The site on this target, a 2-iminobutanoate/2-iminopropanoate deaminase from Conexibacter, is mostly loops, with phenylalanines set among many acidic side chains. A binder has to cover greasy rings while also accommodating carboxylates, which are costly to strip of water unless they gain a polar partner.

Target sequence: MKRQVRTDKTPAPSGSYSQAIVSGGVVYTAGQGPFRPGSDEPVGEDVAAQTRQTLENLAAVLEAAGSSMEAVVKTTVFLHDLGEFAEFDAVYAEYFPDPKPARSTIGCDLGFFKVEIEAVAAVTS

The starting binder, an antibody Fv: VH: EVQLAESGGGLVQPGGSLRLSCAASGFTLGLDLMHWVRQVTGNGLEWVSTIAPRGLTSYSDSVKGRFTVSRENAKNALFLQINGLRAGDTAVYYCARSSRSLHYALDLWGRGTLVTVSS VL: DIQMTQSPSSLSASLGDRVTITCRASQTIKNYLNWYQQKPGKAPKLLIYGADKLQIGVPSRFSGSGSGTDFTLTISSLQPEDFATYYCQQAHRRPRVTFGQGTRLEIK

Co-folded model of the target and the binder:
């Protein structure tokens, strides 16, 4: 059975999806963006600031799911501009202890924000 | 040809509501950032709302809580539900398209639809 | 919000004149500055995007320059169809784009 994760600490879904789903002791998060709950503009103008907010949202969704950043095994990263990879990666590295999760990073048009991240993690509580 | 066409404007009393429509032809509306922009007669342009391809929406502070932008991909159409109308909302309402390749410039505009709020 | 200030607010010029309109942003917008032309009763029309790139179908007498906070639109030889209102617009802070207040260009 799958369990929906809901939290008011990250933005509500803007479409037909859940913030995260737990199934079989595994957390699957939706892509997190650089927004605060109730806000419709990205936090910060550069990719570093937006990555920080995105990862704070990811951490909050994982906590609501009974997980943590330490339990993340896989991330998928969407970058608006791959030319900003190094700036993104420097902030990303601050949020994950060793061993780092497996990661895919791909460039795509995100519209009016610079970074989106989803994660797969083990439930820890 | 690539076009946007607005409709649904009209005369409405303060506190009233209208639903504005924007039909796209010649391109798929749901693949671009779409915007509502308004202009009071003889005055400048004001951004009202944006909807992204994946459904994320954003509103100017002056309309937040009263206006709702939406999209129906099957109809290739954009909508703006405008509630709690005030005299300051009297304007021509344009829908417009932007894309990353043009530095998010608004490269396609409709002809506009007039909303008049009067008692 | 990023404020966009255009100068002058209105301008009278003769056919054949070189016309310059300026736009200043309240903070850096890099090159995310766009210019529009609007004739009475019509929607705005994109002229210049990315500060200095000419939109397809726009005559080469139009040009744009600048970066950061200070930008210029130039018409090298004014034609009758150029009498209109011109707007600058920043797209750096998205989605909250903002427009300048406009510059009305009239026949002298």
């Amino acid at each position: 059975m799958k369990r929906q994760v809901r939290t008011d600490k990250t933005p509500a879904p803007s479409g037909s999806y859940s913030q995260a789903i737990v199934s079989g002791g595994v957390v699957y998060t939706a892509g997190q963006g650089p927004f605060r709950p109730g806000s419709d503009e990205p936090v910060g103008e550069d990719v570093a600031a937006q990555t920080r907010q995105t990862l704070e949202n990811l951490a909050a969704v994982l906590e609501a799911a009974g997980s943590s950043m330490e339990a993340v095994v896989k991330t998928t990263v969407f970058l608006h501009d791959l030319g900003e990879f190094a700036e993104f990666d420097a902030v990303y590295a601050e949020y994950f202890p060793d061993p780092k999760p497996a990661r895919s990073t791909i460039g795509c048009d995100l519209g009016f924000f610079k970074v989106e991240i989803e994660a797969v993690a083990a439930v820890t509580s | 040809e690539v076009q946007l066409a607005e409709s649904g404007g009209g005369l409405v009393q303060p506190g009233g509501s209208l639903r504005l429509s924007c039909a796209a032809s010649g391109f798929t509306l749901g693949l671009d950032l779409m915007h509502w922009v308004r202009q009071v007669t003889g005055n400048g342009l004001e951004w009202v709302s944006t909807i992204a391809p994946r459904g994320l929406t954003s509103y100017s502070d002056s309309v937040k809580g009263r206006f709702t932008v939406s999209r129906e991909n099957a109809k290739n159409a954009l909508f703006l539900q405008i509630n709690g109308l005030r005299a300051g909302d009297t304007a021509v309402y344009y829908c417009a398209r932007s894309s990353r390749s043009l530095h998010y410039a608004l490269d396609l505009w409709g002809r506009g639809t007039l909303v008049t709020v009067s008692s | 919000d990023i404020q966009m200030t255009q100068s002058p607010s209105s301008l009278s010029a003769s056919l054949g004149d070189r016309v310059t309109i300026t736009c200043r942003a309240s903070q850096t917008i890099k090159n995310y500055l766009n210019w529009y032309q609007q004739k009475p009763g019509k929607a705005p029309k994109l002229l210049i995007y990315g500060a200095d790139k000419l939109q397809i179908g726009v005559p080469s007498r139009f040009s744009g320059s600048g970066s950061g906070t200070d930008f210029t639109l130039t018409i090298s030889s004014l034609q009758p169809e150029d009498f209109a209102t011109y707007y600058c617009q920043q797209a750096h802070r998205r989605p909250r784009v903002t427009f300048g207040q406009g510059t009305r260009l009239e026949i002298k």

Numbering runs sequentially along each chain, without an antibody numbering scheme. Binder residues are labelled VH or VL, and the baseline is the best design so far. All structures and outcomes here are computed predictions, plausible but unverified by measurement.

## Variant 1: VL Y32E

Under VL Y32E, predicted binding to the target is better. Neither the tyrosine nor the glutamate at this CDR-L1 position makes a steady contact with the target, so the contacts do not explain the gain. The mutation is carried forward into the baseline.

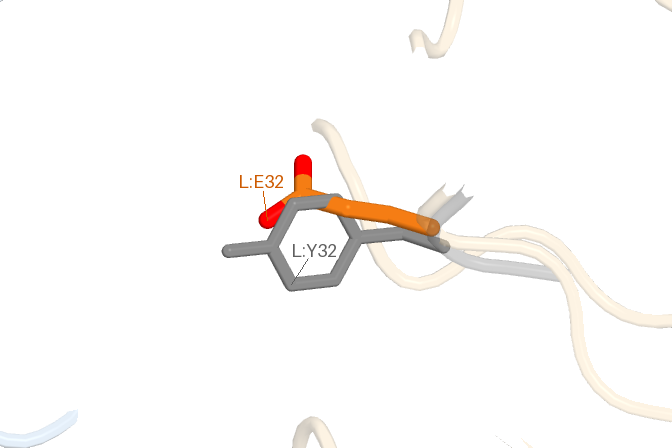
VL Y32E has no target residue near enough to draw; close-ups show the old side chain in gray, the new in orange and target residues in blue. These views use one predicted model apiece and draw its polar contacts as dashes; the text follows the consensus of the predictions, so the two can differ.

## Variant 2: VH R100Y

One would expect VH R100Y to bind more weakly than the baseline. In CDR-H3, the arginine hydrogen-bonds to the backbone of target H80 and lies against target H80 and D109. The tyrosine keeps only the packing with H80. Losing the hydrogen bond, along with a positive charge beside an aspartate, probably accounts for the decline. The baseline stands.

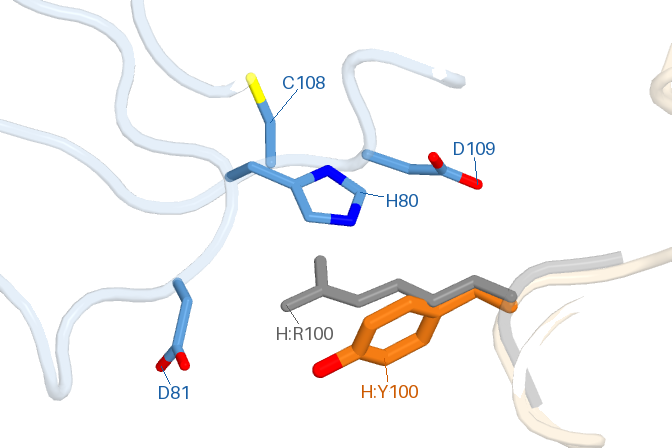
VH R100Y with target H80, D81, C108 and D109.

## Variant 3: VH L56I

For VH L56I, the computed change in binding is a decrease. The leucine, in CDR-H2, rests against target F35 and F112, whereas isoleucine reaches only F112. The two are equally large and similarly greasy, which points to shape: branching nearer the backbone seems to suit this pair of rings less well. Leucine stays.

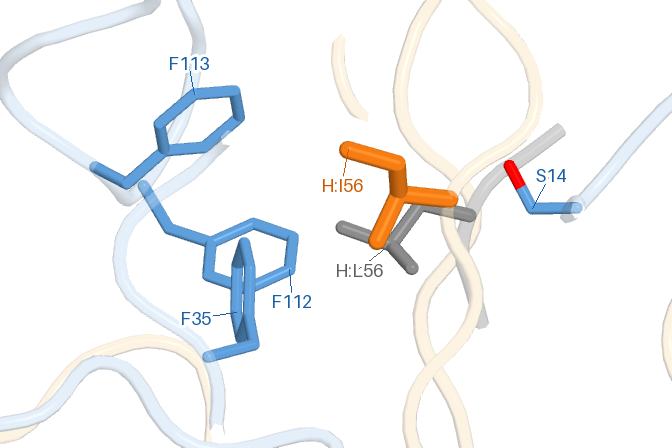
VH L56I with target S14, F35, F112 and F113.

## Variant 4: VH R54N/R100L

With VH R54N/R100L, predicted binding suffers badly. In the baseline, VH R54 in CDR-H2 forms a salt bridge with target E116, and VH R100 bonds to the backbone of target H80. The variant cannot be placed reliably on the target, so its contacts are unknown. Removing two positive charges facing an acidic surface may be the cause, but their shares cannot be separated. Neither mutation is kept.

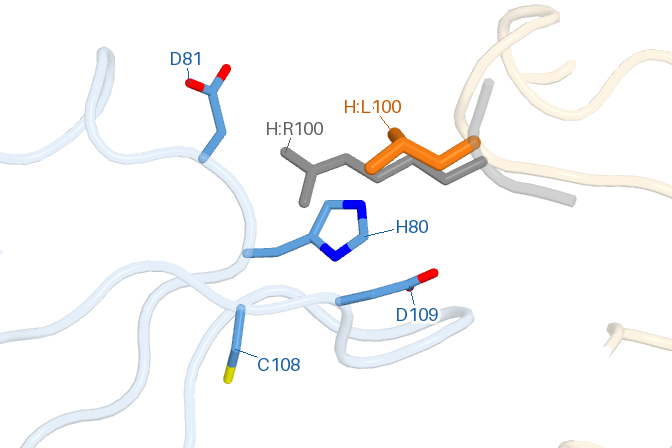
VH R100L with target H80, D81, C108 and D109.

## Variant 5: VH S58Y/R100L

The VH S58Y/R100L form is modelled to grip the target far less tightly. It has no dependable bound structure and is dropped. The small VH S58 in CDR-H2 hydrogen-bonds to target D40 at close quarters, where a tyrosine might not fit. At VH 100, a leucine side chain cannot donate a hydrogen bond to the backbone of target H80. R100L is shared with the previous variant, which makes it a suspect, though it is never tested alone.

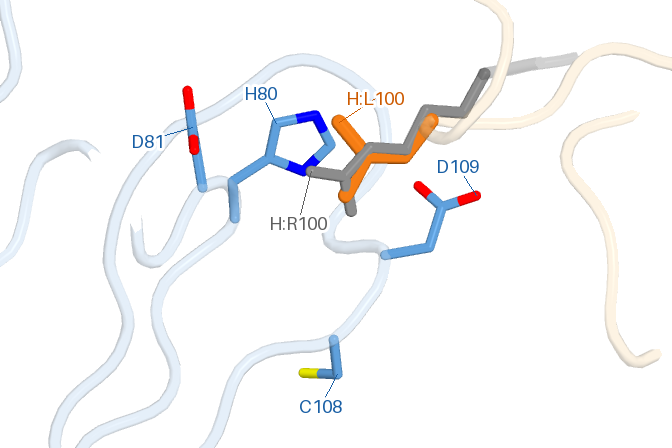
VH R100L, here part of S58Y/R100L, with target H80, D81, C108 and D109.

## Variant 6: VL H92F

With VL H92F, predicted binding stays about where it was. The histidine in CDR-L3 hydrogen-bonds to target E45, and the phenylalanine leans against that residue instead. The packing apparently makes up for the lost polar contact. The baseline keeps histidine.

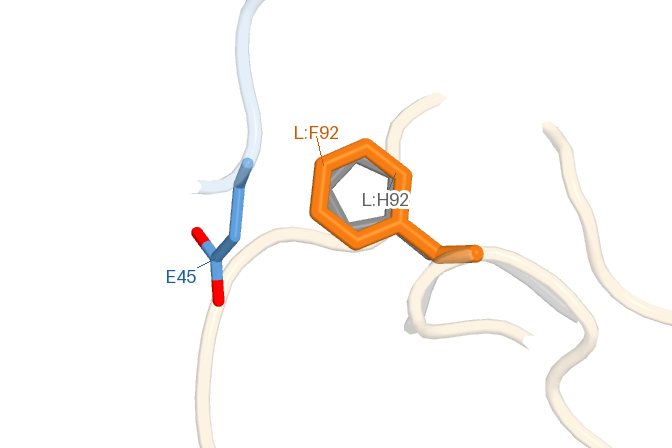
VL H92F with target E45.

## Variant 7: VH L29I/R54F/S101N with VL P95L

Under VH L29I/R54F/S101N with VL P95L, predicted binding is far worse. No reliable complex emerges. VH L29 and S101 have no steady target contacts in the baseline, while VH R54 pairs with target E116 and VL P95 sits against target F112. Phenylalanine cannot form that salt bridge, and replacing proline may loosen CDR-L3, but no single mutation can be blamed. All are discarded.

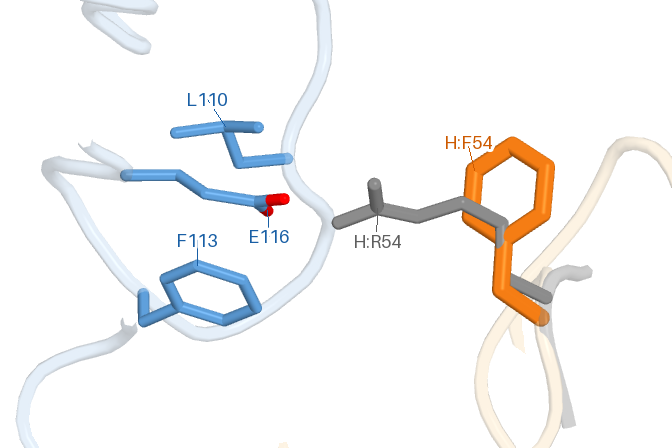
VH R54F, with the variant laid onto the earlier design's pose, beside target L110, F113 and E116.

## Variant 8: VH L56A/Y59W/Y104K with VL R93N

One would expect VH L56A/Y59W/Y104K with VL R93N to bind far more weakly than the baseline. Its position on the target is uncertain, and every replaced residue makes a baseline contact. VH L56 covers target F35 and F112, and the VH Y59 backbone bonds to target D40. VH Y104 hydrogen-bonds to target H80, D109 and the G111 backbone, while VL R93 pairs with target E41. Disturbing so much of the interface at once is a likely explanation. The baseline is unchanged.

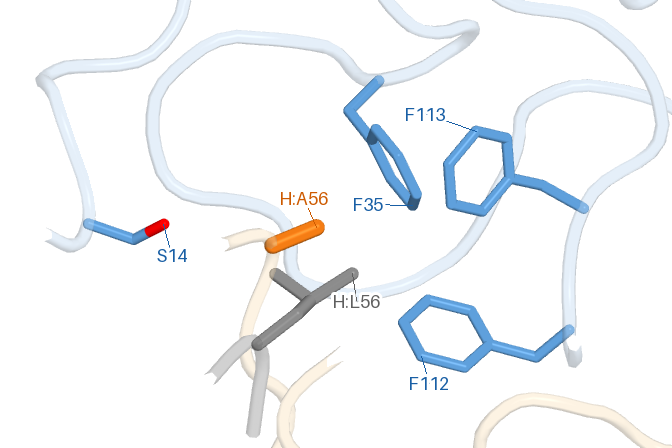
VH L56A with target S14, F35, F112 and F113.

## Variant 9: VH P53I/R100Y/Y104D with VL H92F

For VH P53I/R100Y/Y104D with VL H92F, the computed change in binding is an increase. VH 53 has no steady target contact before or after. VH Y100 now preserves the arginine's hydrogen bond to the target H80 backbone and lies along target H80, C108 and D109. VH D104 still bonds to H80, but gives up the tyrosine's contacts with target G111 and puts a like charge near D109.

VL F92 trades the hydrogen bond to target E45 for packing against E45 and D46, and its backbone bonds to target K114. Elsewhere, VL K30 gains salt bridges to target E84 and E87, while VL E32 comes near the like charge of target D81 and VL R96 loses packing with target E41.

Alone, R100Y is predicted to weaken binding and H92F to be neutral, so context seems to matter. The smaller residue at VH 104 may let the tyrosine settle differently, although nothing isolates that effect. The whole set becomes the baseline.

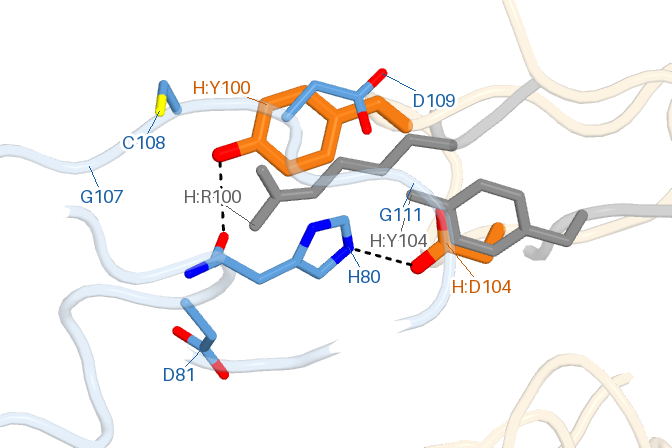
VH R100Y/Y104D with target H80, D81, G107, C108, D109 and G111.

## Variant 10: VH S58A with VL R93T

With VH S58A and VL R93T, predicted binding improves. By now VH S58 only grazes target D40, E41 and F112, so its hydroxyl probably contributes little, and alanine fits against E41 and F112. VL T93 keeps the arginine's packing with target E45 but loses its salt bridges to E41 and E45.

Elsewhere, the VH T57 backbone bonds to target D40, VL E32 pairs with target K114, and VL P95 meets target P42. The bridge from VH R54 to target E116 disappears. A closer overall fit may outweigh the lost ion pairs. Both mutations join the baseline, with neither credited separately.

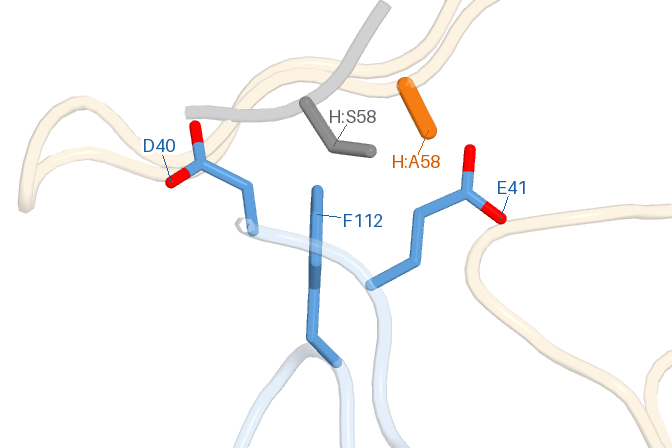
VH S58A with target D40, E41 and F112.

## Variant 11: VH T50N/T57V/Y59F/D104T

The VH T50N/T57V/Y59F/D104T form is modelled to grip the target far less tightly. It yields no trustworthy binding arrangement. In the baseline, VH T50 touches target F112, the VH T57 backbone bonds to target D40, VH Y59 brushes target E41, and VH D104 bonds to target H80. A more polar side chain beside F112 or a lost bond to H80 could each hurt, and any relief of repulsion from target D109 appears insufficient. None is kept.

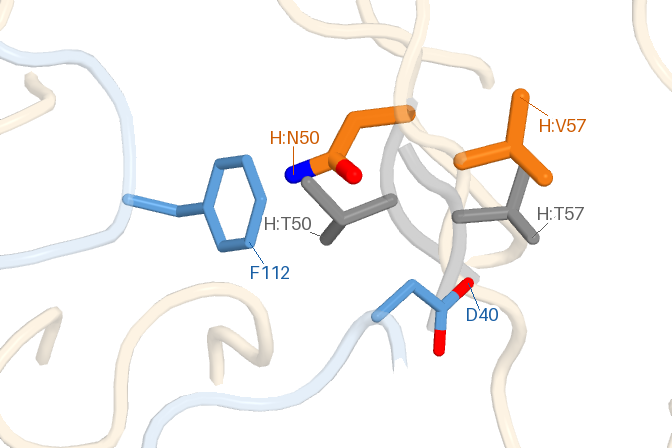
VH T50N/T57V with target D40 and F112.

## Variant 12: VH L56F with VL P95I

With VH L56F and VL P95I, predicted binding goes down. VH F56 adds target E41 and P42 to the leucine's contacts with D40 and F112, and VL I95 touches target P42 and F112 just as proline does. VH I53 reaches target G111, and VH R54 meets target F113 and regains E116.

However, VH T50 leaves target F112 and VH T57 loses its bond to target D40. The bulkier residues may shift CDR-H2 out of place, so that added contacts do not make a better fit. The baseline holds.

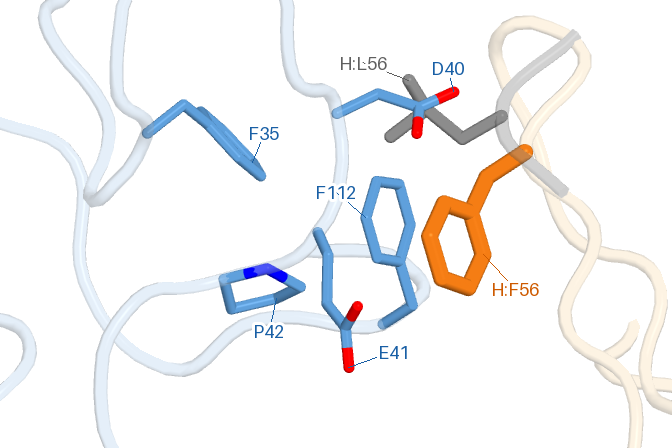
VH L56F with target F35, D40, E41, P42 and F112.

## Variant 13: VH Y100K with VL F92G/T93Y/R96N

Under VH Y100K with VL F92G/T93Y/R96N, predicted binding is far worse. The bound arrangement is too uncertain to interpret. The baseline's VH Y100 bonds to the backbones of target H80 and C108, VL F92 and T93 lie against target D46 and E45 respectively, and VL R96 pairs with target E41. Both third CDRs thus lose contact residues, and glycine may make CDR-L3 floppier. The set is discarded.

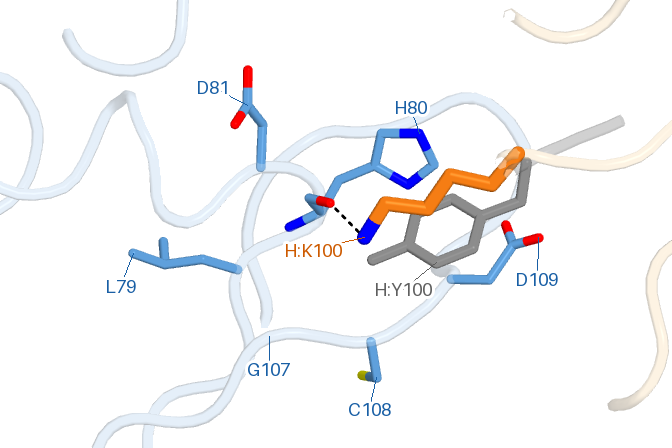
VH Y100K with target L79, H80, D81, G107, C108 and D109.

## Variant 14: VL R94Y/R96S

One would expect VL R94Y/R96S to bind far more weakly than the baseline. Despite lying near the like charge of target K114, VL R94 hydrogen-bonds to target H80 and the F113 backbone and rests against H80 and F112. Tyrosine instead contacts target E41, P42 and F112 without those bonds. VL S96 loses the arginine's salt bridge to E41 and makes no steady contact.

VH L33 and T50 also come away from target F112. VH R54 regains target E116 and VH L56 reaches F113, apparently without compensating. The arginines seem to position the interface, though their roles are not separated. Both stay.

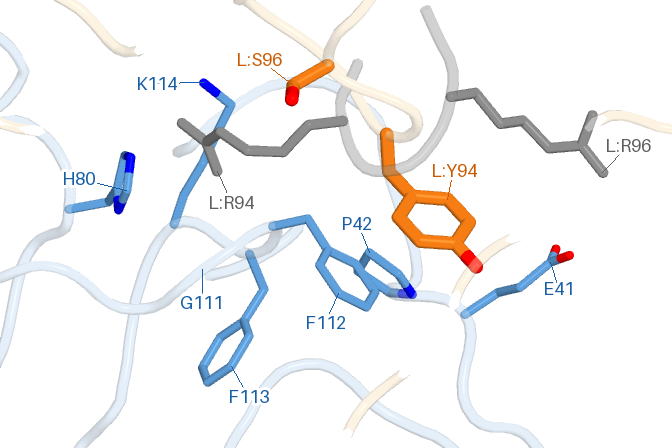
VL R94Y/R96S with target E41, P42, H80, G111, F112, F113 and K114.

## The resulting design and its interface

The best design is variant 10, carrying VH P53I/S58A/R100Y/Y104D and VL Y32E/H92F/R93T. It is predicted to bind far better than the start, with a confidently modelled interface.

Final sequence: VH: EVQLAESGGGLVQPGGSLRLSCAASGFTLGLDLMHWVRQVTGNGLEWVSTIAIRGLTAYSDSVKGRFTVSRENAKNALFLQINGLRAGDTAVYYCARSSYSLHDALDLWGRGTLVTVSS VL: DIQMTQSPSSLSASLGDRVTITCRASQTIKNELNWYQQKPGKAPKLLIYGADKLQIGVPSRFSGSGSGTDFTLTISSLQPEDFATYYCQQAFTRPRVTFGQGTRLEIK

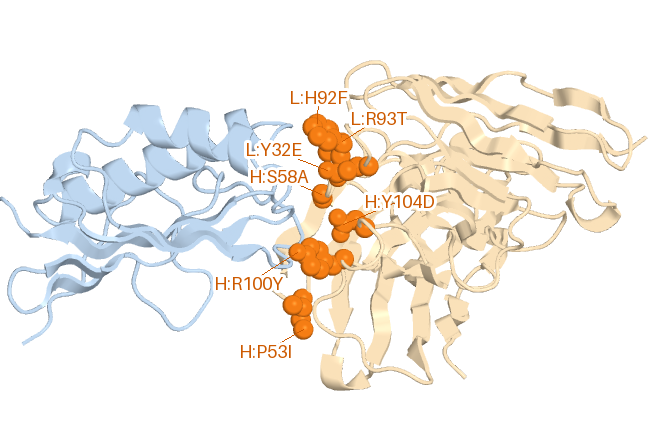
The whole final complex, with the target in pale blue, the binder in pale orange and side chains that differ from the start as orange spheres.

The predictions favor enclosing target F112 with small or aliphatic side chains: VH L33, T50, A52, L56 and A58, plus VL P95. Leucine at VH 56 is preferred to isoleucine. Around target H80 they favor hydrogen-bonding side chains, namely VL R94, VH D104 and either arginine or tyrosine at VH 100, depending on the neighbors.

At the edges, the favored design pairs VL R96 with target E41, VL K30 with target E84 and E87, and VL E32 with target K114. VL F92 and T93 lie against target D46 and E45. The bridge to target E116 appears dispensable, and some like-charge proximity is tolerated.

The predictions argue against combinations that add bulk around target F112, put leucine at VH 100, or remove VL R94 and R96 together. Most of these warnings come from grouped mutations, so they apply more firmly to the combinations than to any one residue.